Side-chain swaps in a nanobody against A-type ATP synthase subunit F

The binder covered a mostly helical surface on subunit F of an archaeal A-type ATP synthase, where charged and polar side chains surrounded a few hydrophobic ones. It was a 122-residue nanobody (VHH), and residues are numbered sequentially along each chain, without an antibody numbering scheme.

Target sequence: MAGMEIVAIGDRDTVIGFKLAGVSSAFEVDDPESAKRILKDVFQMQNVGVVIITEKLADQIRAFIERLTESADLPILIEVPDKTGPKGGPDPIQALIKKAVGIEIKI

Starting nanobody: QVQLQESGGGLVQAGGSLRLSCAASGNTLGILAMGWYRQAPGKEREFVAGIIKSGKTKYADSVKGRFTISRDNAKNTVYLQMNSLKPEDTAVYYCAVEQLSDDPDDDFVLYWGQGTQVTVSS

Co-folded model of the target and the binder:
């Protein structure tokens, strides 16, 4: 969708990597309650198409994410491993795809 | 802080049709799902139909093929078109809205309307 934003939520290294890759909003979060608060805000926004969250945070709020995504199918929620942000790659989506097919790129 | 106003109930002959409306007002930001429940005398309140923002719908088995739910997001209004009505559809119909909650103890809140009576005579 033209004009739709991407939001990322994760640890410091993940956030730095997504910001370097050009993600417009990235939030450093170290606790599940802050992650829930940001997700609530993001799901109320009209201009967000994708939200990316690290698997470690998502696992700590699994029940919330399941119920939230059952009641709302936009923005699209994507989970990524904590240590596979764009640290060694230029595109977080490409890193996720490569991991799904069993290929990891090291720096 | 969401107020719900239902309308469209009434008395109708079996085989007839009615259209229910429910308008949400107040703080409507964060509304996720809208829908309808019903309660017949002496029975528990039961789910009838629901719709999320994308337009995906769910129906109770007892109303599939006869009832259609739709939503006007600009007006924050949900509709229930009820066709081929049966005496068993007689109930108070309640609008329900699920919204994200700021409460740290409850992530979601469900608001209810006051209800509108639907009576189907044989």
């Amino acid at each position: 969708m033209a004009g739709m934003e991407i939001v990322a939520i994760g640890d410091r290294d993940t956030v730095i990597g997504f910001k370097l890759a050009g993600v417009s909003s990235a939030f450093e979060v170290d606790d599940p309650e802050s992650a829930k608060r940001i997700l609530k805000d993001v799901f109320q926004m009209q201009n967000v198409g994708v939200v990316i969250i690290t698997e470690k945070l998502a696992d700590q709020i699994r029940a919330f994410i399941e119920r939230l995504t059952e009641s709302a199918d936009l923005p699209i929620l994507i989970e990524v491993p904590d240590k596979t942000g764009p640290k060694g790659g230029p595109d977080p989506i490409q890193a996720l795809i490569k991991k799904a097919v069993g290929i990891e790129i090291k720096i | 802080q969401v107020q719900l106003q239902e309308s469209g109930g009434g008395l109708v002959q079996a085989g007839g049709s009615l259209r229910l409306s429910c308008a949400a007002s107040g703080n409507t930001l964060g509304i996720l799902a809208m829908g309808w429940y019903r309660q017949a005398p002496g029975k528990e309140r039961e789910f009838v139909a629901g719709i999320i923002k994308s337009g995906k719908t769910k129906y109770a088995d007892s109303v599939k093929g006869r009832f259609t739910i739709s939503r006007d997001n600009a007006k924050n209004t949900v509709y229930l078109q009820m066709n081929s009505l049966k005496p068993e559809d007689t109930a108070v119909y309640y609008c329900a809205v699920e919204q994200l909650s700021d409460d740290p103890d409850d992530d979601f809140v469900l608001y209810w309307g006051q209800g509108t009576q639907v009576t189907v005579s044989s």

The nanobody's CDR3 loop lay across target K36, K40, Q44, F64, R67 and L68. CDR2 met target E70, S71 and D73, while CDR1 reached Q44 and S71. Each design carried one swap and was compared with the parent, the best design up to that point. All structures and binding effects here were inferred by computation, and none was measured.

Design 1. The swap was D to H at position 102 in CDR3, where the aspartate had no lasting contact with the target. Predicted binding was about the same, and the parent was kept. The histidine hydrogen-bonded to target Q44 and the backbone of binder D106 to target K40, but binder K58 lost its salt bridge with target E70. These changes may have cancelled out.

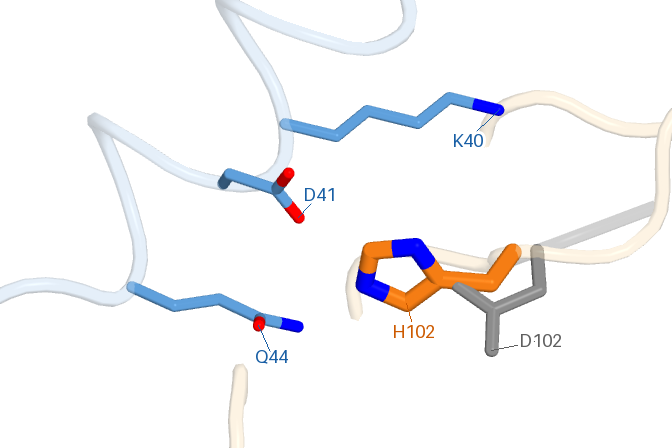
D to H at position 102 near target K40, D41 and Q44, with the old side chain in gray, the new one in orange and target residues in blue. These views use one predicted model apiece and draw its polar contacts as dashes; the text follows the consensus of the predictions, so the two can differ.

Design 2. Binder F108 in CDR3, whose ring rested against target F64, R67 and L68, became D. The result was a large predicted loss, and the model could not place the binder reliably. A short, charged side chain was probably a poor cover for the hydrophobic surface of F64 and L68, even with an arginine nearby.

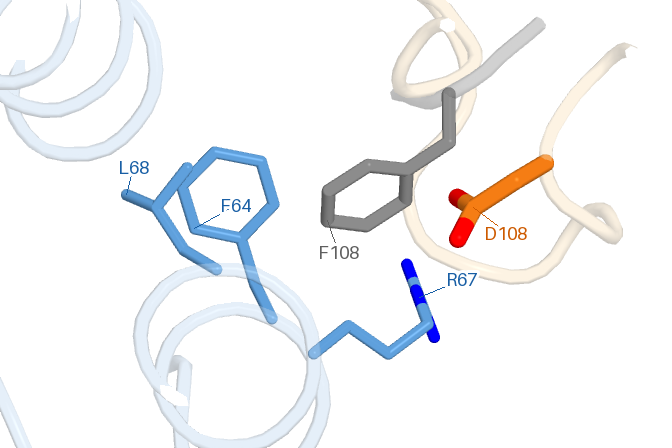
F to D at position 108, with target F64, R67 and L68.

Design 3. L to R at position 100 replaced a CDR3 leucine that lay against target K40 and Q44. This design was far less likely to bind, by the model, and had no dependable pose. Leucine can nestle against the hydrocarbon stems of lysine and glutamine, whereas arginine may have been too long and would have brought positive charge close to K40.

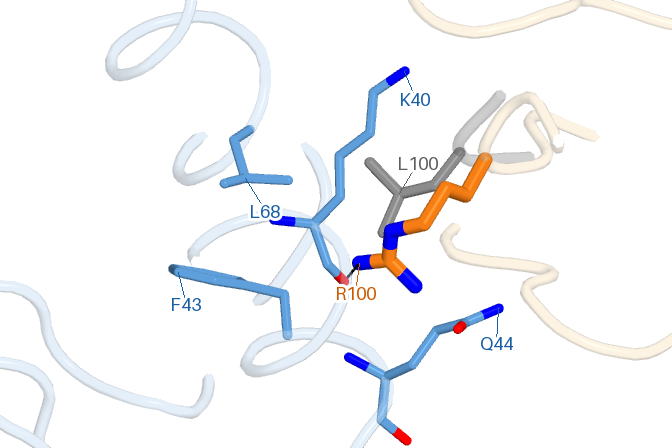
L to R at position 100, with target K40, F43, Q44 and L68.

Design 4. F to L at position 108 put an aliphatic side chain where the ring had touched target F64, R67 and L68. It scored far below the parent, with the binder's placement uncertain. Hydrophobicity alone was evidently not enough, and the branched leucine probably lacked the reach and flat face of the ring.

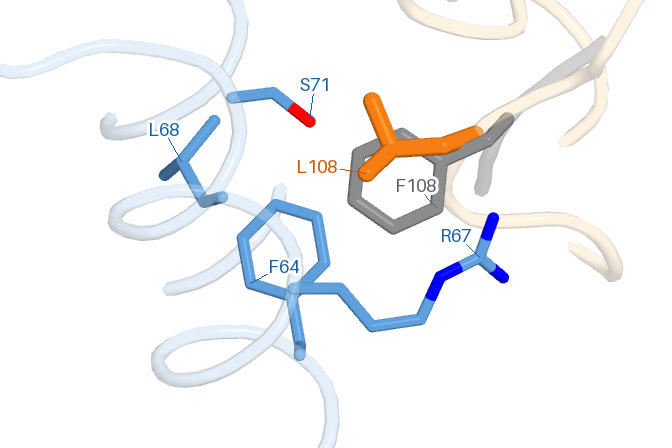
F to L at position 108, with target F64, R67, L68 and S71.

Design 5. Binder S101 in CDR3, which hydrogen-bonded to target K40 through its backbone, was swapped for N. The swap was predicted to be very harmful in this parent, and no reliable pose emerged. Asparagine has the same backbone groups, so the contacts did not explain the loss.

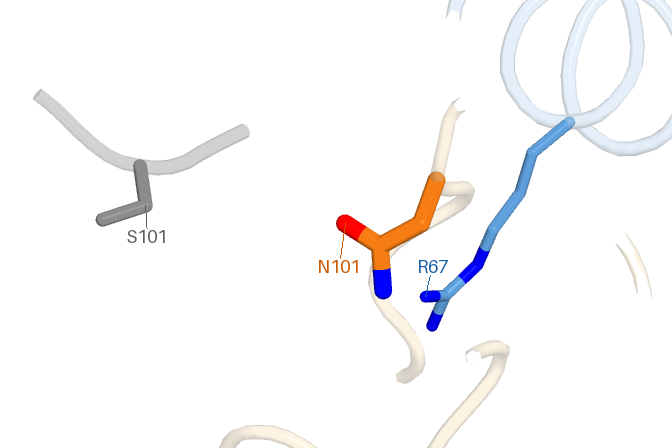
S to N at position 101, laid onto the parent's pose, with target R67.

Design 6. In CDR2, S to D at position 54 replaced a serine that hydrogen-bonded to target D73. The design was predicted to bind more weakly, and its position on the target was unsettled. A hydroxyl can donate a hydrogen bond to a carboxylate, while a second carboxylate normally cannot and would likely be repelled.

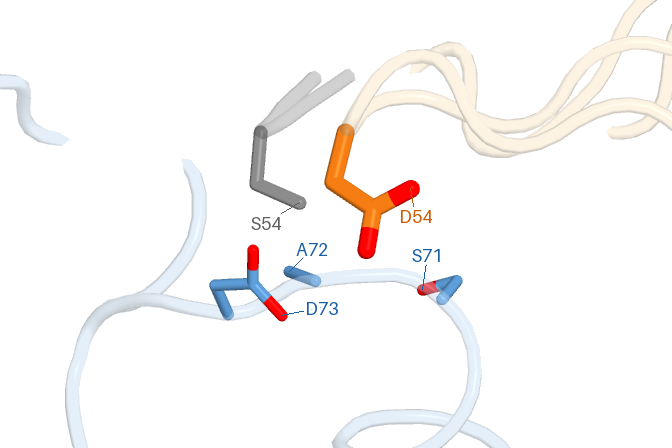
S to D at position 54, with target S71, A72 and D73.

Design 7. The swap was S to L at position 101, the site of the backbone hydrogen bond to target K40. A large predicted loss followed, again without a trustworthy pose. As with asparagine, the contacts gave no direct reason, although a larger side chain may have disturbed how this parent's CDR3 folded.

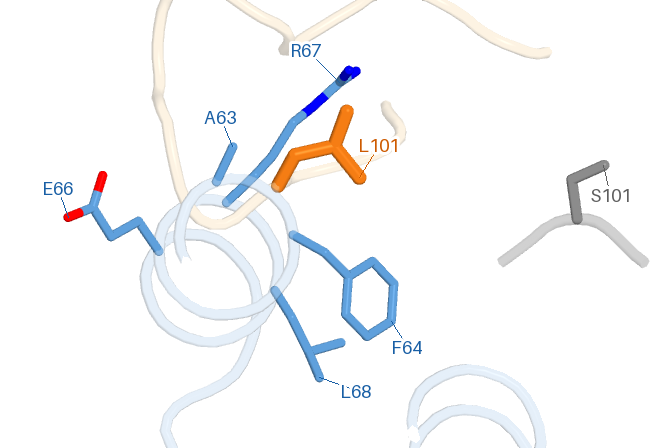
S to L at position 101, laid onto the parent's pose, with target A63, F64, E66, R67 and L68.

Design 8. Binder K58 in CDR2, the salt-bridge partner of target E70, became Y. The model rated this design less likely to bind. The tyrosine found no lasting contact, though binder K53 now hydrogen-bonded to the backbone of target F43 and leaned on target A72. Those additions apparently did not make up for removing a positive charge opposite the glutamate.

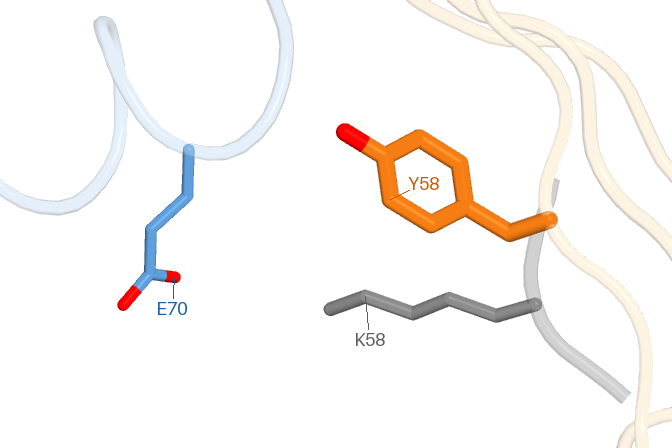
K to Y at position 58, with target E70.

Design 9. F to E at position 108 placed a glutamate where the ring had met target F64, R67 and L68. The design was predicted to bind much more weakly and could not be positioned with confidence. Glutamate reaches farther than aspartate, but it presumably posed the same problem of a charge against a largely hydrophobic patch.

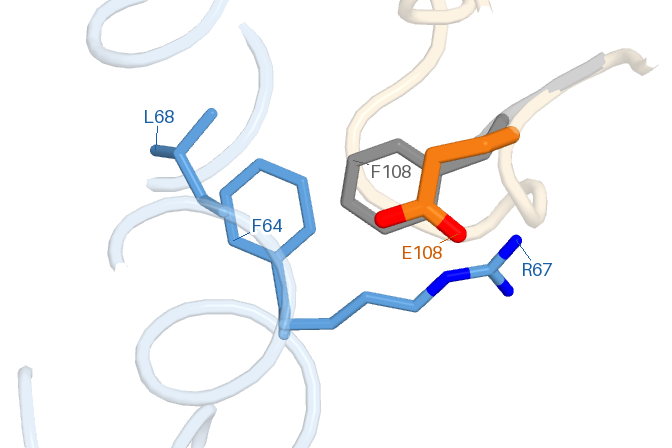
F to E at position 108, laid onto the parent's pose, with target F64, R67 and L68.

Design 10. In CDR1, L to F at position 29 enlarged a side chain that sat against target Q44. This was predicted to be harmful, and the pose became uncertain. The rigid ring may have fitted less well beside the glutamine than leucine had.

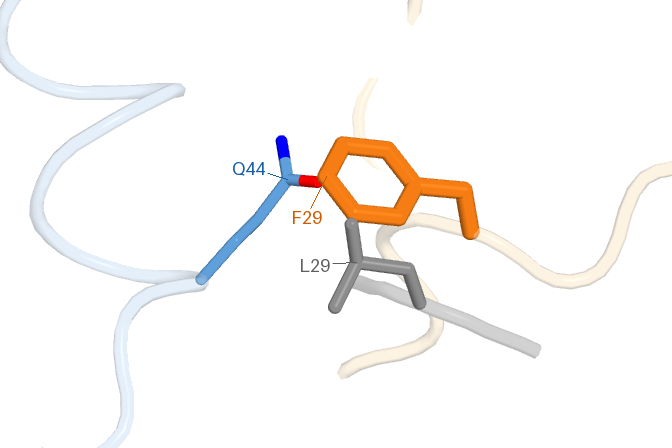
L to F at position 29, with target Q44.

Design 11. Binder L100, in contact with target K40 and Q44, was exchanged for W. The design scored far below the parent and had no well-defined placement. With both tryptophan and arginine disfavored, the simplest inference was that the space suited a medium-sized aliphatic side chain and little more.

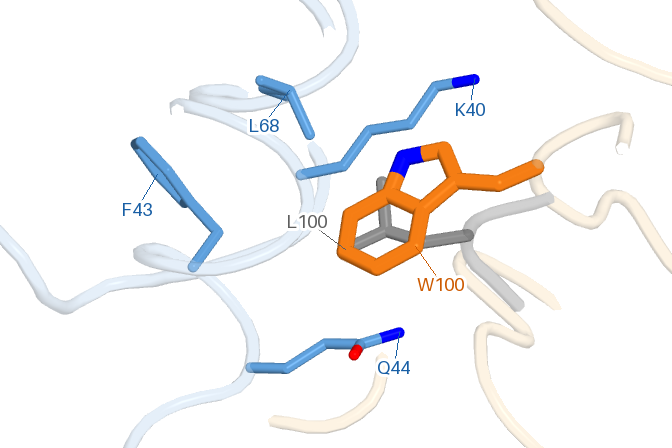
L to W at position 100, with target K40, F43, Q44 and L68.

Design 12. V to T at position 109 changed a CDR3 residue with no persistent target contact. It brought a predicted gain, and this design became the parent. The threonine did not engage the target either. The backbone of binder D106 gained a hydrogen bond to target K40, while binder D107 lost its packing and salt bridge with that lysine. Replacing a methyl with a hydroxyl may have adjusted the loop, but the contacts did not account for the gain.

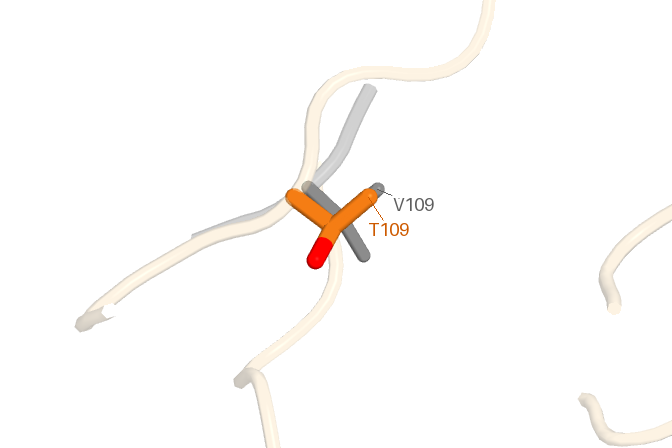
V to T at position 109, with no target residue close enough to be drawn.

Design 13. S to N at position 101, the residue whose backbone bonded to target K40, was repeated with T109 present. This time it was predicted to be harmless, with no real gain, and the parent stayed. N101 kept the bond, binder L100 reached target L68, and the backbone of binder D103 replaced that of D106 at K40. However, binder L29 left target Q44, and binder D102 came close to the like-charged target D41. The contrast with design 5 suggested that tolerance here depended on the rest of the loop.

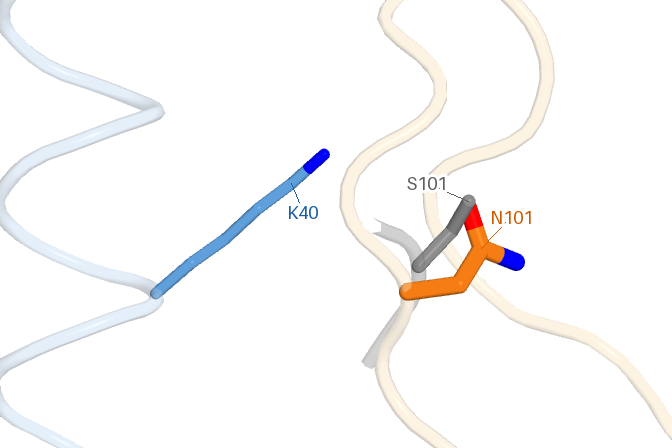
S to N at position 101, with target K40.

Design 14. D to H at position 102 was also repeated on the T109 parent, where the aspartate still had no stable contact. The design was predicted to bind more tightly and became the parent, carrying T109 and H102. The histidine lay against target K40, and binder D107 recovered its packing and salt bridge there as the D106 backbone bond disappeared. Removing an acid near target D41 may also have helped. Since the swap had been neutral in design 1, its benefit seemed to depend on T109.

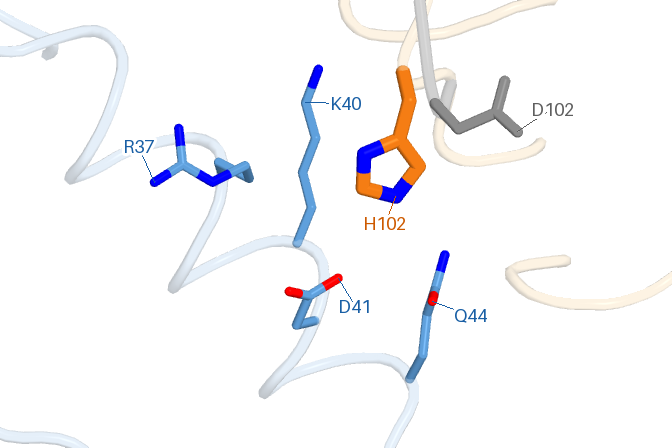
D to H at position 102, with target R37, K40, D41 and Q44.

Design 15. Binder L32 in CDR1, which touched target S71, became P. This was a large predicted loss, and the model settled on no reliable pose. Proline has less reach than leucine and restricts the backbone, so it may have both given up the contact and distorted the loop.

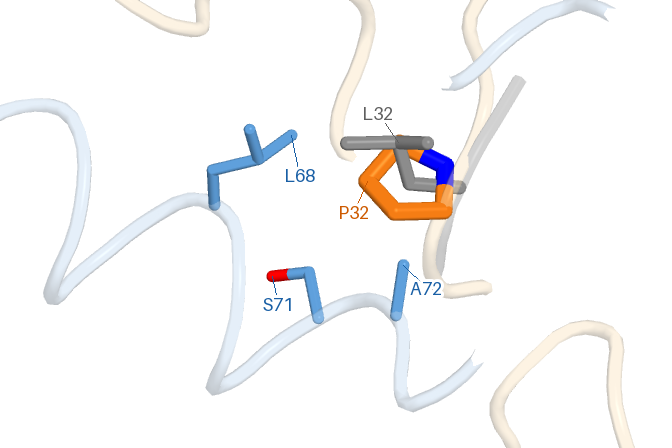
L to P at position 32, laid onto the parent's pose, with target L68, S71 and A72.

Design 16. D to M at position 107 replaced a CDR3 aspartate that lay against target K36, K40 and F64 and formed salt bridges with the lysines. The design was much less likely to bind, by the model, and its placement was doubtful. Methionine might suit F64, but it could not pair with the lysines, which suggested that the negative charge mattered most.

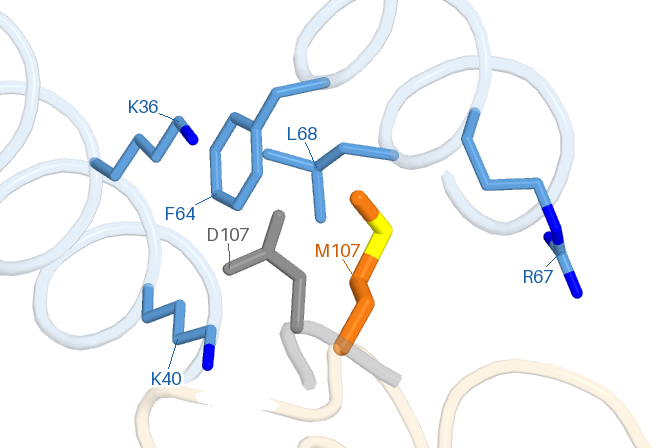
D to M at position 107, with target K36, K40, F64, R67 and L68.

Design 17. L to Y at position 32 put an aromatic side chain in place of the leucine beside target S71. It scored far below the parent. The pose shifted, with the tyrosine against target R67 and E70. Binder I52 lost target S71 and D73, binder S54 moved its hydrogen bonding from D73 to E70, and binder K53 formed a salt bridge with D73. The ring was probably too large for the leucine's place and pushed CDR2 into a less favorable arrangement.

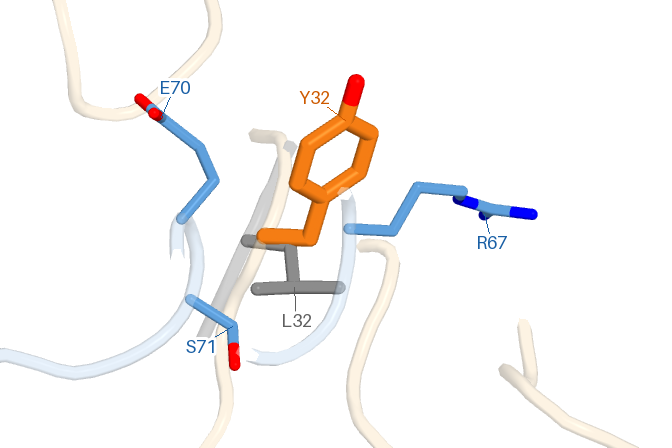
L to Y at position 32, with the old binder laid onto the new pose and target R67, E70 and S71 drawn.

Design 18. The swap was F to M at position 108, where the ring spanned target F64, R67 and L68. Binding was predicted to be weaker. Methionine kept R67 and L68 but missed F64, while binder D107 stopped packing against target K40 and the backbone of binder D106 bonded to that lysine again. A flexible hydrophobic chain seemed to replace only part of the ring. The loss was milder than with D, E or L, though those had been tested on a different parent.

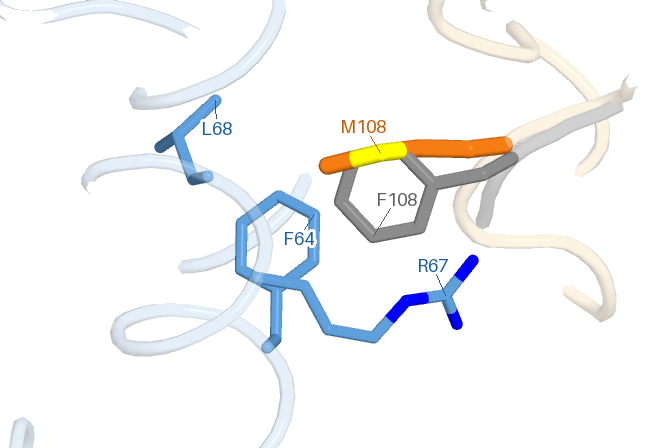
F to M at position 108, with target F64, R67 and L68.

Design 19. Binder L110 in CDR3, which had no regular contact with the target, was swapped for D. The swap was predicted to be helpful, and the design became the parent. The aspartate formed a salt bridge with target R67, which also paired with binder E98. The likely benefit was a complementary charge at a position that had been making no contact.

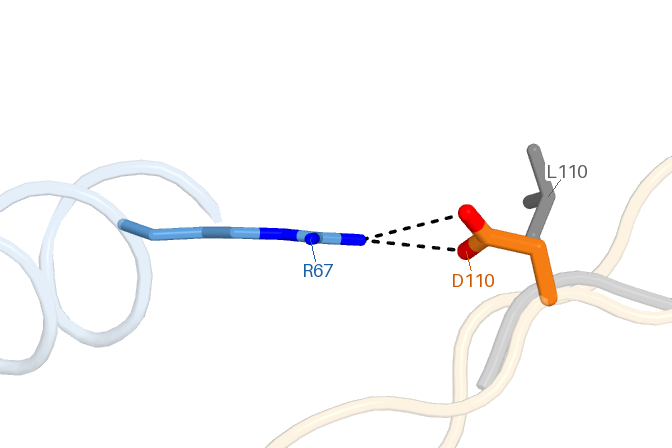
L to D at position 110, with target R67.

The best design overall was design 19, which carried D to H at position 102, V to T at position 109 and L to D at position 110. It scored far above the starting nanobody, and its interface was modelled with confidence.

Final nanobody: QVQLQESGGGLVQAGGSLRLSCAASGNTLGILAMGWYRQAPGKEREFVAGIIKSGKTKYADSVKGRFTISRDNAKNTVYLQMNSLKPEDTAVYYCAVEQLSHDPDDDFTDYWGQGTQVTVSS

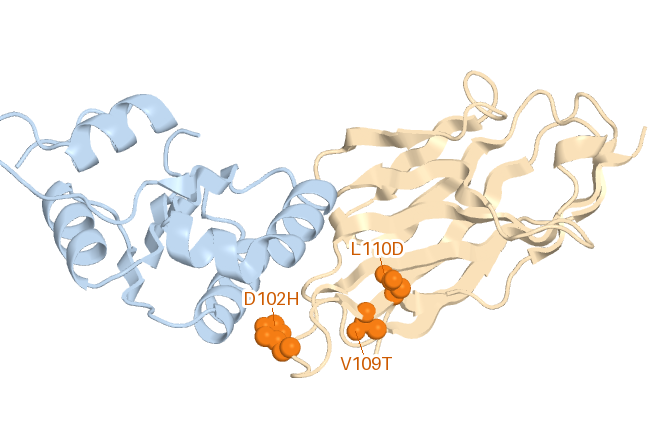
The whole final complex, with the target in pale blue, the binder in pale orange and the side chains that differ from the start as orange spheres.

Across these designs, the predictions favored an interface carried mainly by CDR3. Binder position 108 called for phenylalanine over target F64, R67 and L68, and position 100 for leucine against target K40 and Q44. Acids suited the surrounding basic residues, with binder D107 at target K36 and binder E98 and D110 at target R67. E98 also hydrogen-bonded to target S71, but was never varied. The backbone of binder S101 held target K40, and serine was the safest choice there. Binder T109 and H102 were favored together, although neither kept a steady contact in the final model.

Outside CDR3, the predictions favored leucines at binder positions 29 and 32, against target Q44 and S71, with the untested binder I52 beside target S71 and D73. The target's acidic edge was best met by a hydrogen-bond donor, binder S54, at D73 and a positive charge, binder K58, at E70. The swaps to avoid, by the model, were bulkier side chains at binder positions 29, 32 and 100, proline at 32, an acid at 54, loss of charge at 58 or 107, and acidic or aliphatic replacements for the ring at 108. The predicted gains all came from CDR3 positions that had no steady target contact beforehand.